# Editing a minibinder against glutaredoxin 4

The surface covered by the binder lay across several loops of glutaredoxin 4 from Buchnera aphidicola subsp. Schizaphis graminum, extending onto neighbouring helices and strands. It mixed aromatic side chains and exposed backbone with charged groups. The binder was a 65-residue miniprotein that met it with two helices and their connecting loop.

Target sequence: MNVIEKIERQIKDNIILIYMKGTPQSPSCGFSAQAVQALSICGEKFAYVDILENLDIRKELPRYANWPTFPQLWIKGELIGGCSIILEMLENGELKKIISNAVLNSK

Starting binder sequence: MSEEEKLEKIYQALLKAYWKIQDELGVEDLEELSDEDFINYMKGFEKVGMFIRNKIKRLKREAAQ

The two are predicted to dock like this:
């Protein structure tokens, strides 16, 4: 499976997916740590891909997404944002709302 | 030129500039830089980019109605 097909499958198969440096239990950078902490507060399960362990994805996802930074939060096949956007959405309550709606509508 | 087409051009220019900055500084991640002010400026770059990206998406949805 080529890297683009791998990305497309990951995004399709996971309602909530974060591409990050490290894991939710052991984030490798401050941006990934803050993003995953904010995501965890929302109370729903989510998938992750550690881009430090997946260098093909680290190289190709920015071009595929037309978005140059990590972390990247994807919900129902759409890029929601990176660290700064995720934190803003947590503060204004929109992050929990979009996550809850995505889980409810996916049954 | 429509508003959507103008915003697409602006967005592509922002992406090109971002990748050029990474290339010139020799970094894959801007948080690897020790300059906190530069990192904060790049966080603003992310917000502007996502704002434009979301506005383009909204305009495309409206055009498809």
């Amino acid at each position: 499976m080529n890297v683009i097909e791998k990305i497309e499958r990951q995004i399709k198969d996971n309602i909530i997916l974060i591409y990050m440096k490290g894991t939710p239990q052991s984030p490798s950078c401050g941006f990934s740590a803050q993003a995953v902490q904010a995501l965890s507060i929302c109370g729903e399960k989510f998938a992750y891909v550690d881009i430090l362990e997946n260098l093909d994805i680290r190289k190709e996802l920015p071009r595929y997404a037309n978005w140059p930074t990590f972390p990247q939060l994807w919900i129902k096949g759409e890029l929601i944002g990176g660290c700064s956007i995720i934190l803003e959405m947590l503060e204004n309550g929109e992050l929990k709302k979009i996550i809850s709606n995505a889980v409810l509508n996916s049954k | 030129m429509s508003e959507e087409e103008k915003l697409e051009k602006i967005y592509q220019a922002l992406l090109k500039a971002y990748w050029k900055i990474q290339d010139e500084l020799g970094v894959e991640d801007l948080e690897e830089l020790s300059d906190e002010d530069f990192i904060n400026y790049m966080k603003g770059f992310e917000k502007v980019g996502m704002f434009i990206r979301n506005k383009i998406k909204r305009l495309k949805r409206e055009a498809a109605q």

All structures and outcomes here came from computational prediction, and none was measured at the bench. Each variant was compared with the parent, the best design up to that point.

## M50E

M50E was predicted to be damaging. Met50, on the binder's second helix, had rested against the target's Trp67, Leu79 and Ile85, and with glutamate there the binder could not be placed reliably. A carboxylate was probably costly to bury among these nonpolar side chains.

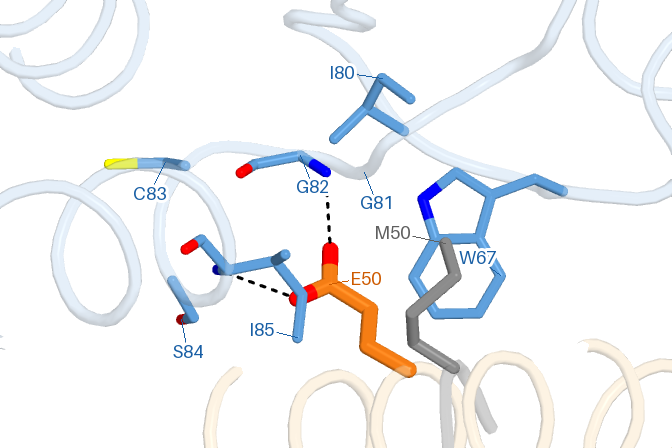
M50E near target Trp67, Ile80 and Ile85, with the old side chain gray, the new one orange and target residues blue. Each close-up shows one of several predicted models, with close polar atoms joined by dashes; the text goes by what most predictions agree on, which may be fewer bonds.

## E46H

The prediction for E46H was also damaging. Glu46, on the second helix, had lain against target Trp67 and Gly82 and hydrogen-bonded to Ser84. Histidine kept Trp67 but traded the other partners for Thr69, while the binder's loop shifted its contacts. The ring apparently could not replace a flexible carboxylate beside the target's Ser84.

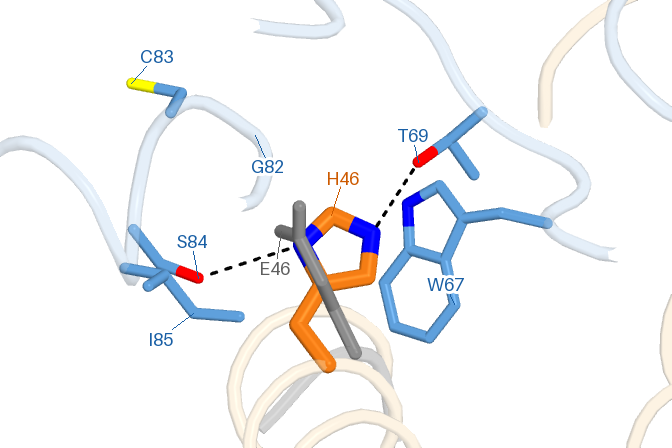
E46H with target Trp67, Thr69, Gly82 and Ser84.

## K47N and K60R

Together, K47N and K60R were predicted to be damaging. On the second helix, Lys47 had leaned on target Ser84, whereas the shorter asparagine only grazed Ser84 and Ile85. Neither residue at binder position 60 made lasting contact, so lost reach at 47 was the likelier cause.

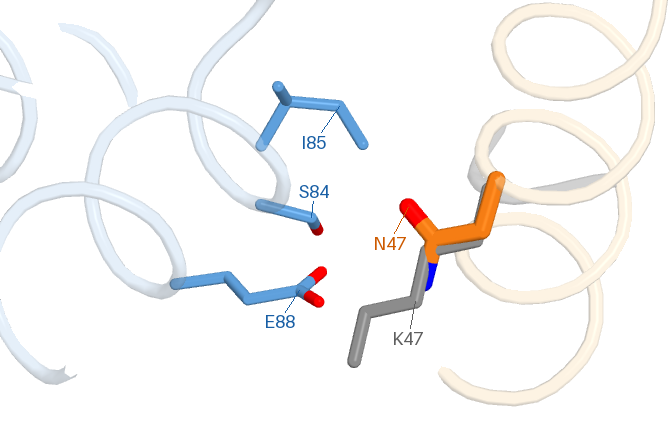
K47N beside target Ser84, Ile85 and Glu88.

## R53E

R53E came out as damaging in the prediction. Arg53, on the second helix, had hydrogen-bonded to the backbone of target Ala65 and Asn66, and the variant had no dependable binding mode. Glutamate cannot donate hydrogen bonds to backbone carbonyls, which plausibly explained the loss.

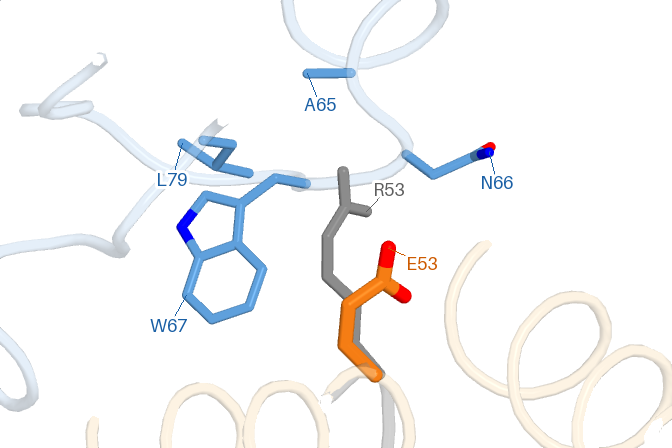
R53E near target Ala65, Asn66 and Trp67.

## Y18N, E31R and E46W

Combining Y18N, E31R and E46W was predicted to be severely damaging, and left the binder's placement uncertain. Tyr18, on the first helix, had covered target Pro68 and Thr69, and the loop's Glu31 had touched target Cys29 and Phe31. Removing a ring, reversing a charge and putting a bulky indole in place of Glu46 could each have contributed.

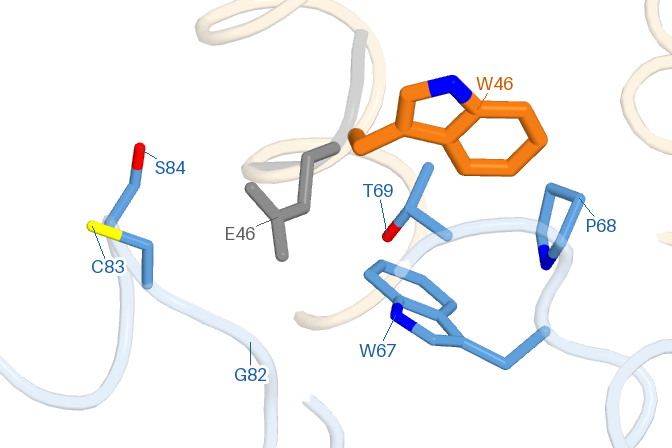
E46W among target Trp67, Thr69, Gly82 and Ser84.

## Q12T, L15R and K43E

Q12T, L15R and K43E were jointly predicted to be very damaging. On the first helix, Gln12 had brushed target Asn66 and Leu15 had sat against Asn66 and Pro68; on the second, Lys43 had met target Phe31. No convincing complex emerged. Charging the leucine's nonpolar contact was one possible cause, though it was not tested alone.

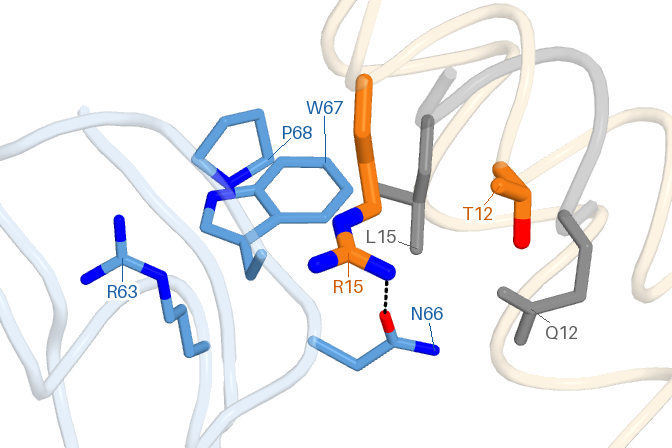
L15R and Q12T near target Arg63, Asn66 and Pro68.

## Q22H and M42I

The pair Q22H and M42I was predicted to be strongly advantageous and became the parent. Gln22, on the first helix, had skimmed target Pro68, and histidine made no lasting contact. On the second helix, Ile42 reached target Phe31, which methionine had not engaged, and the binder's Phe45 settled against target Trp67 and Thr69. Better nonpolar packing seemed a reasonable explanation, although neither edit could be credited separately.

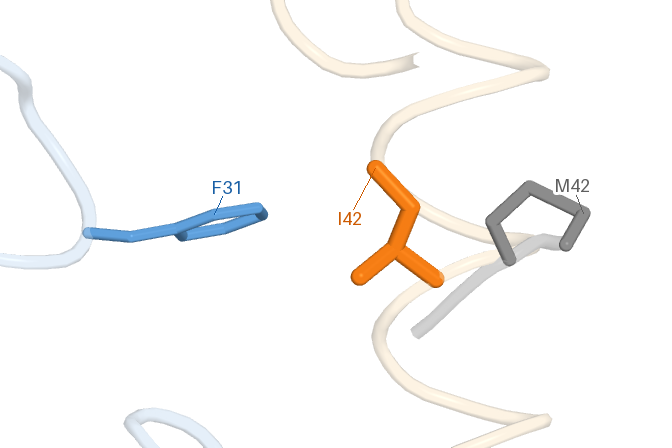
M42I beside target Phe31.

## Y11M and K57F

Y11M with K57F was predicted to be highly damaging. On the first helix, methionine preserved Tyr11's contact with target Trp67 but lost its hydrogen bond to the Asn66 backbone. On the second, phenylalanine gave up Lys57's salt bridge to target Glu78. The binder's Glu46 gained backbone hydrogen bonds and lost its bond to target Thr69, an exchange that apparently did not compensate.

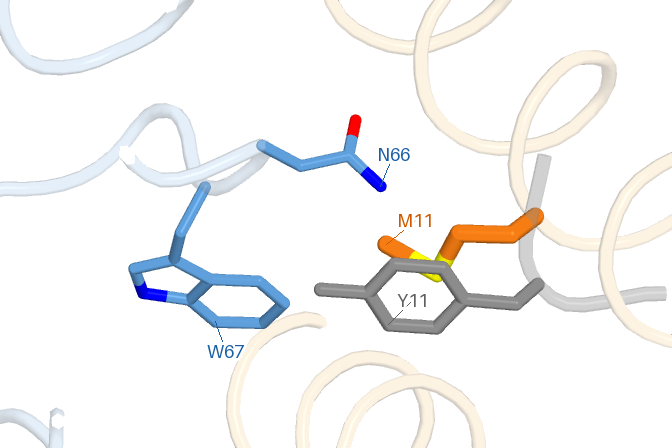
Y11M with target Asn66 and Trp67.

## L15Q, E46M and R53M

The prediction marked L15Q, E46M and R53M as severely damaging in combination, with no trustworthy placement. In the parent, Glu46 had hydrogen-bonded to target Thr69 and Ser84, and Arg53 to the target backbone. Methionine could not take over either role, while glutamine made Leu15's contact with target Pro68 more polar. The individual costs remained unresolved.

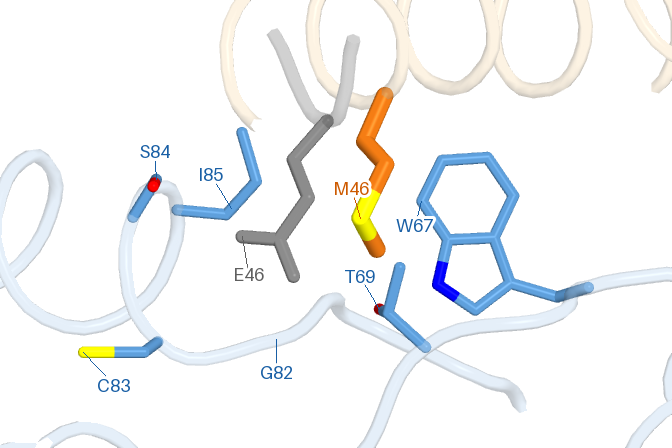
E46M laid onto the parent's pose, with target Trp67, Thr69 and Ser84.

## Y11E and D29R

Y11E and D29R together were predicted to be very damaging, and the complex became ill-defined. The loop's Asp29 had formed salt bridges with target Lys21 and Arg58, which arginine would be expected to repel. Glutamate also removed both the ring that Tyr11 had set against target Trp67 and its hydrogen-bond donor for the Asn66 backbone.

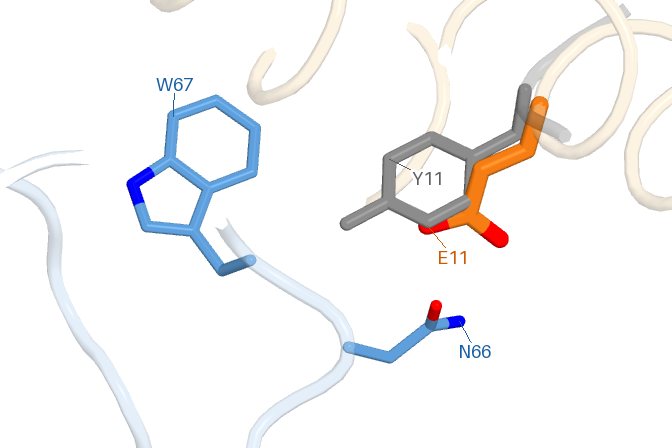
Y11E laid onto the parent's pose, beside target Asn66 and Trp67.

## E4L, W19Y and F38A

E4L, W19Y and F38A were predicted to be advantageous as a set, and all were carried forward. On the first helix, Tyr19 kept the tryptophan's contact with target Pro68 but released Pro62. Binder positions 4 and 38 had no persistent partner before or after. Glu46 gained a hydrogen bond to the target's Cys83 backbone, but some packing was lost elsewhere, so the contacts did not clearly explain the gain.

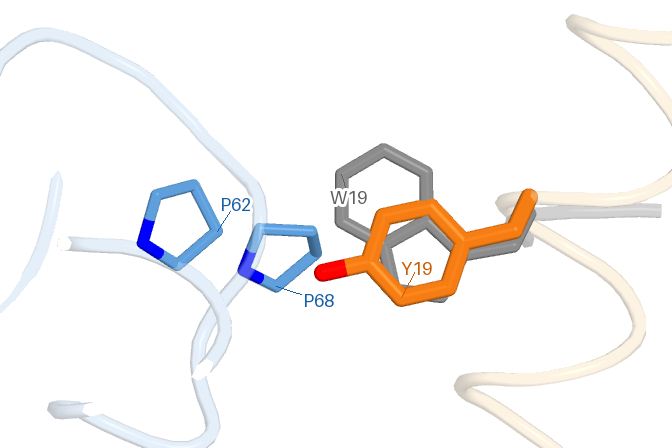
W19Y near target Pro62 and Pro68.

## I21V and K55R

I21V and K55R were predicted to be tolerated, with essentially no change, and the parent was kept. These conservative edits, one on each binder helix, involved no sustained target contact before or after.

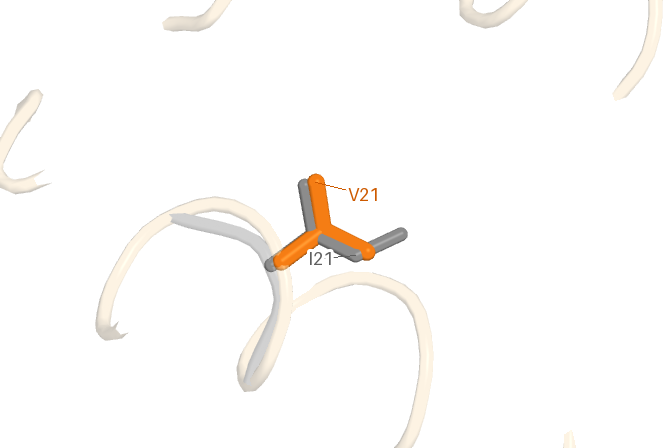
I21V, with no target residue close enough to be drawn.

## K43I

K43I was predicted to be advantageous and gave the next parent. Lys43 had by then only grazed target Phe31 and Ser84, whereas isoleucine sat against Ser84. Salt bridges appeared from binder Lys47 to target Glu88 and from binder Glu32 to target Arg58, the latter replacing one from binder Glu28. A compact nonpolar side chain may have seated the second helix better, despite some packing lost by Phe45 and Glu46.

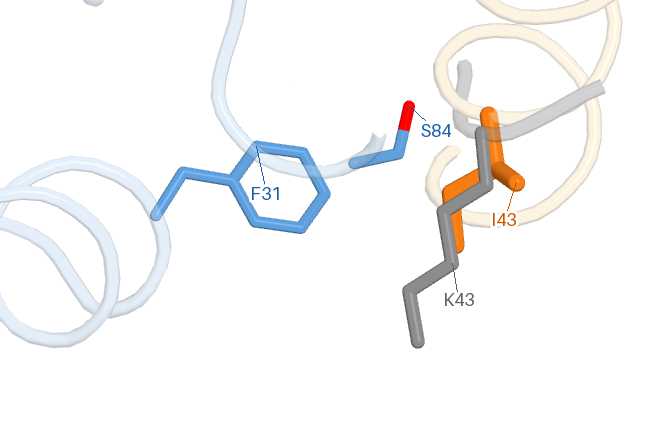
K43I with target Phe31 and Ser84.

## Y19W, D29E and D37A

The set Y19W, D29E and D37A was predicted to be damaging. Trp19 spread from target Pro68 onto Pro62 and Arg63, Glu29 kept the aspartate's salt bridges and added target Phe70, and binder position 37 stayed out of contact. However, binder Glu31 lost its hold on target Cys29 and the Phe31 backbone, and binder Lys47 parted from target Glu88. The larger side chains may have displaced useful neighbours.

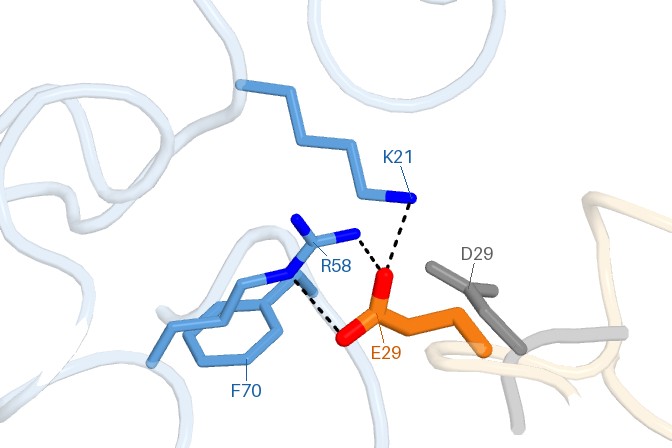
D29E with target Lys21, Arg58 and Phe70.

## L15Y, E31R and K57R

Taken together, L15Y, E31R and K57R were predicted to be highly damaging. Tyr15 extended the leucine's Pro68 contact to target Asn66, Trp67 and the Pro62 backbone. Arg31, however, forfeited the glutamate's salt bridge to target Lys21 and hydrogen bond to the Phe31 backbone, and Arg57 failed to keep the lysine's bridge to target Glu78. These polar losses probably outweighed the new contacts.

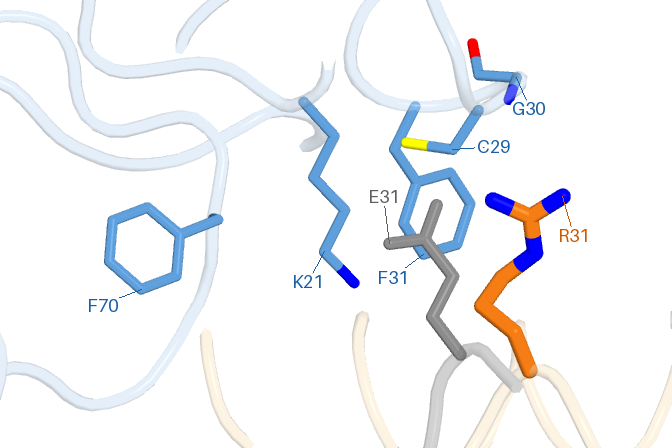
E31R near target Lys21, Cys29 and Phe31.

## D29K and G49E

D29K with G49E was predicted to be severely damaging, leaving no reliable pose. Lysine put a positive charge where Asp29 had paired with target Lys21 and Arg58. Gly49, on the second helix, had lightly touched target Trp67, so glutamate may also have crowded that ring.

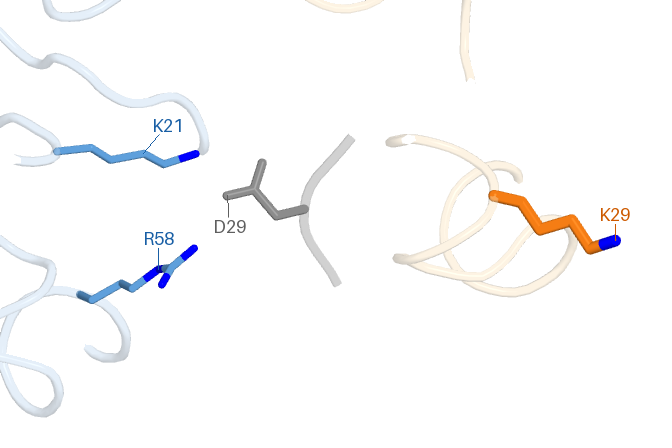
D29K laid onto the parent's pose, near target Lys21 and Arg58.

## Y19R and A38F

For Y19R and A38F, the predicted effect was very damaging. Arginine lost Tyr19's contact with target Pro68, and binder position 38 remained without a steady partner. The binder's Phe45 also shifted off target Trp67, and its loop lost polar contacts. Removing the ring from the proline was a plausible cause, although an indirect effect of Phe38 could not be excluded.

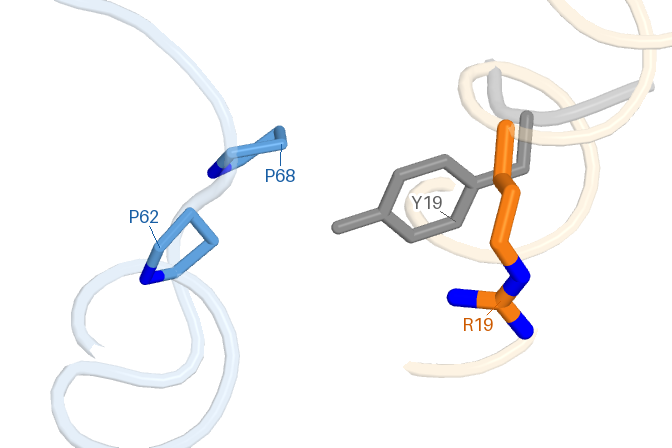
Y19R near target Pro62 and Pro68.

## The final design

The best design was the K43I variant, which also carried E4L, W19Y, Q22H, F38A and M42I. It was predicted to be far better than the start, with a confidently modelled interface.

Final binder sequence: MSELEKLEKIYQALLKAYYKIHDELGVEDLEELSDEDAINYIIGFEKVGMFIRNKIKRLKREAAQ

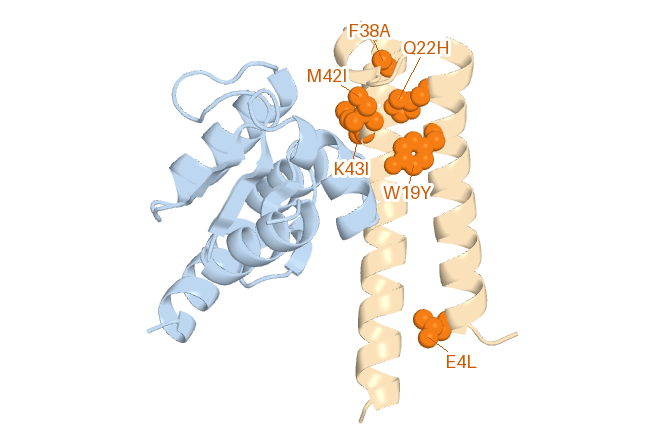
The final complex, with the target pale blue, the binder pale orange and side chains that differ from the start as orange spheres.

## What the predictions favored on this target

The predictions favored nonpolar cover for the target's Trp67, Pro68 and Ile85, supplied by binder Leu15, Tyr18, Tyr19, Phe45 and Met50. Binder Ile39 and Ile42 met target Phe31, and Ile43 met Ser84.

Around this packing, they favored specific polar partners: binder Glu46 for target Thr69, Ser84 and the Cys83 backbone, and the donors Tyr11 and Arg53 for the backbone around target Asn66. The binder's acidic Asp29, Glu31 and Glu32 complemented target Lys21 and Arg58, while its Lys47 and Lys57 paired with target Glu88 and Glu78.

Single edits argued against glutamate at binder positions 50 and 53 and histidine at 46. Combined edits argued, less conclusively, against positive charge at 29 or 31, removing the rings at 11, 18 or 19, and replacing Lys47 or Lys57. Enlarging a side chain to reach more of the target was no guarantee of a better predicted complex.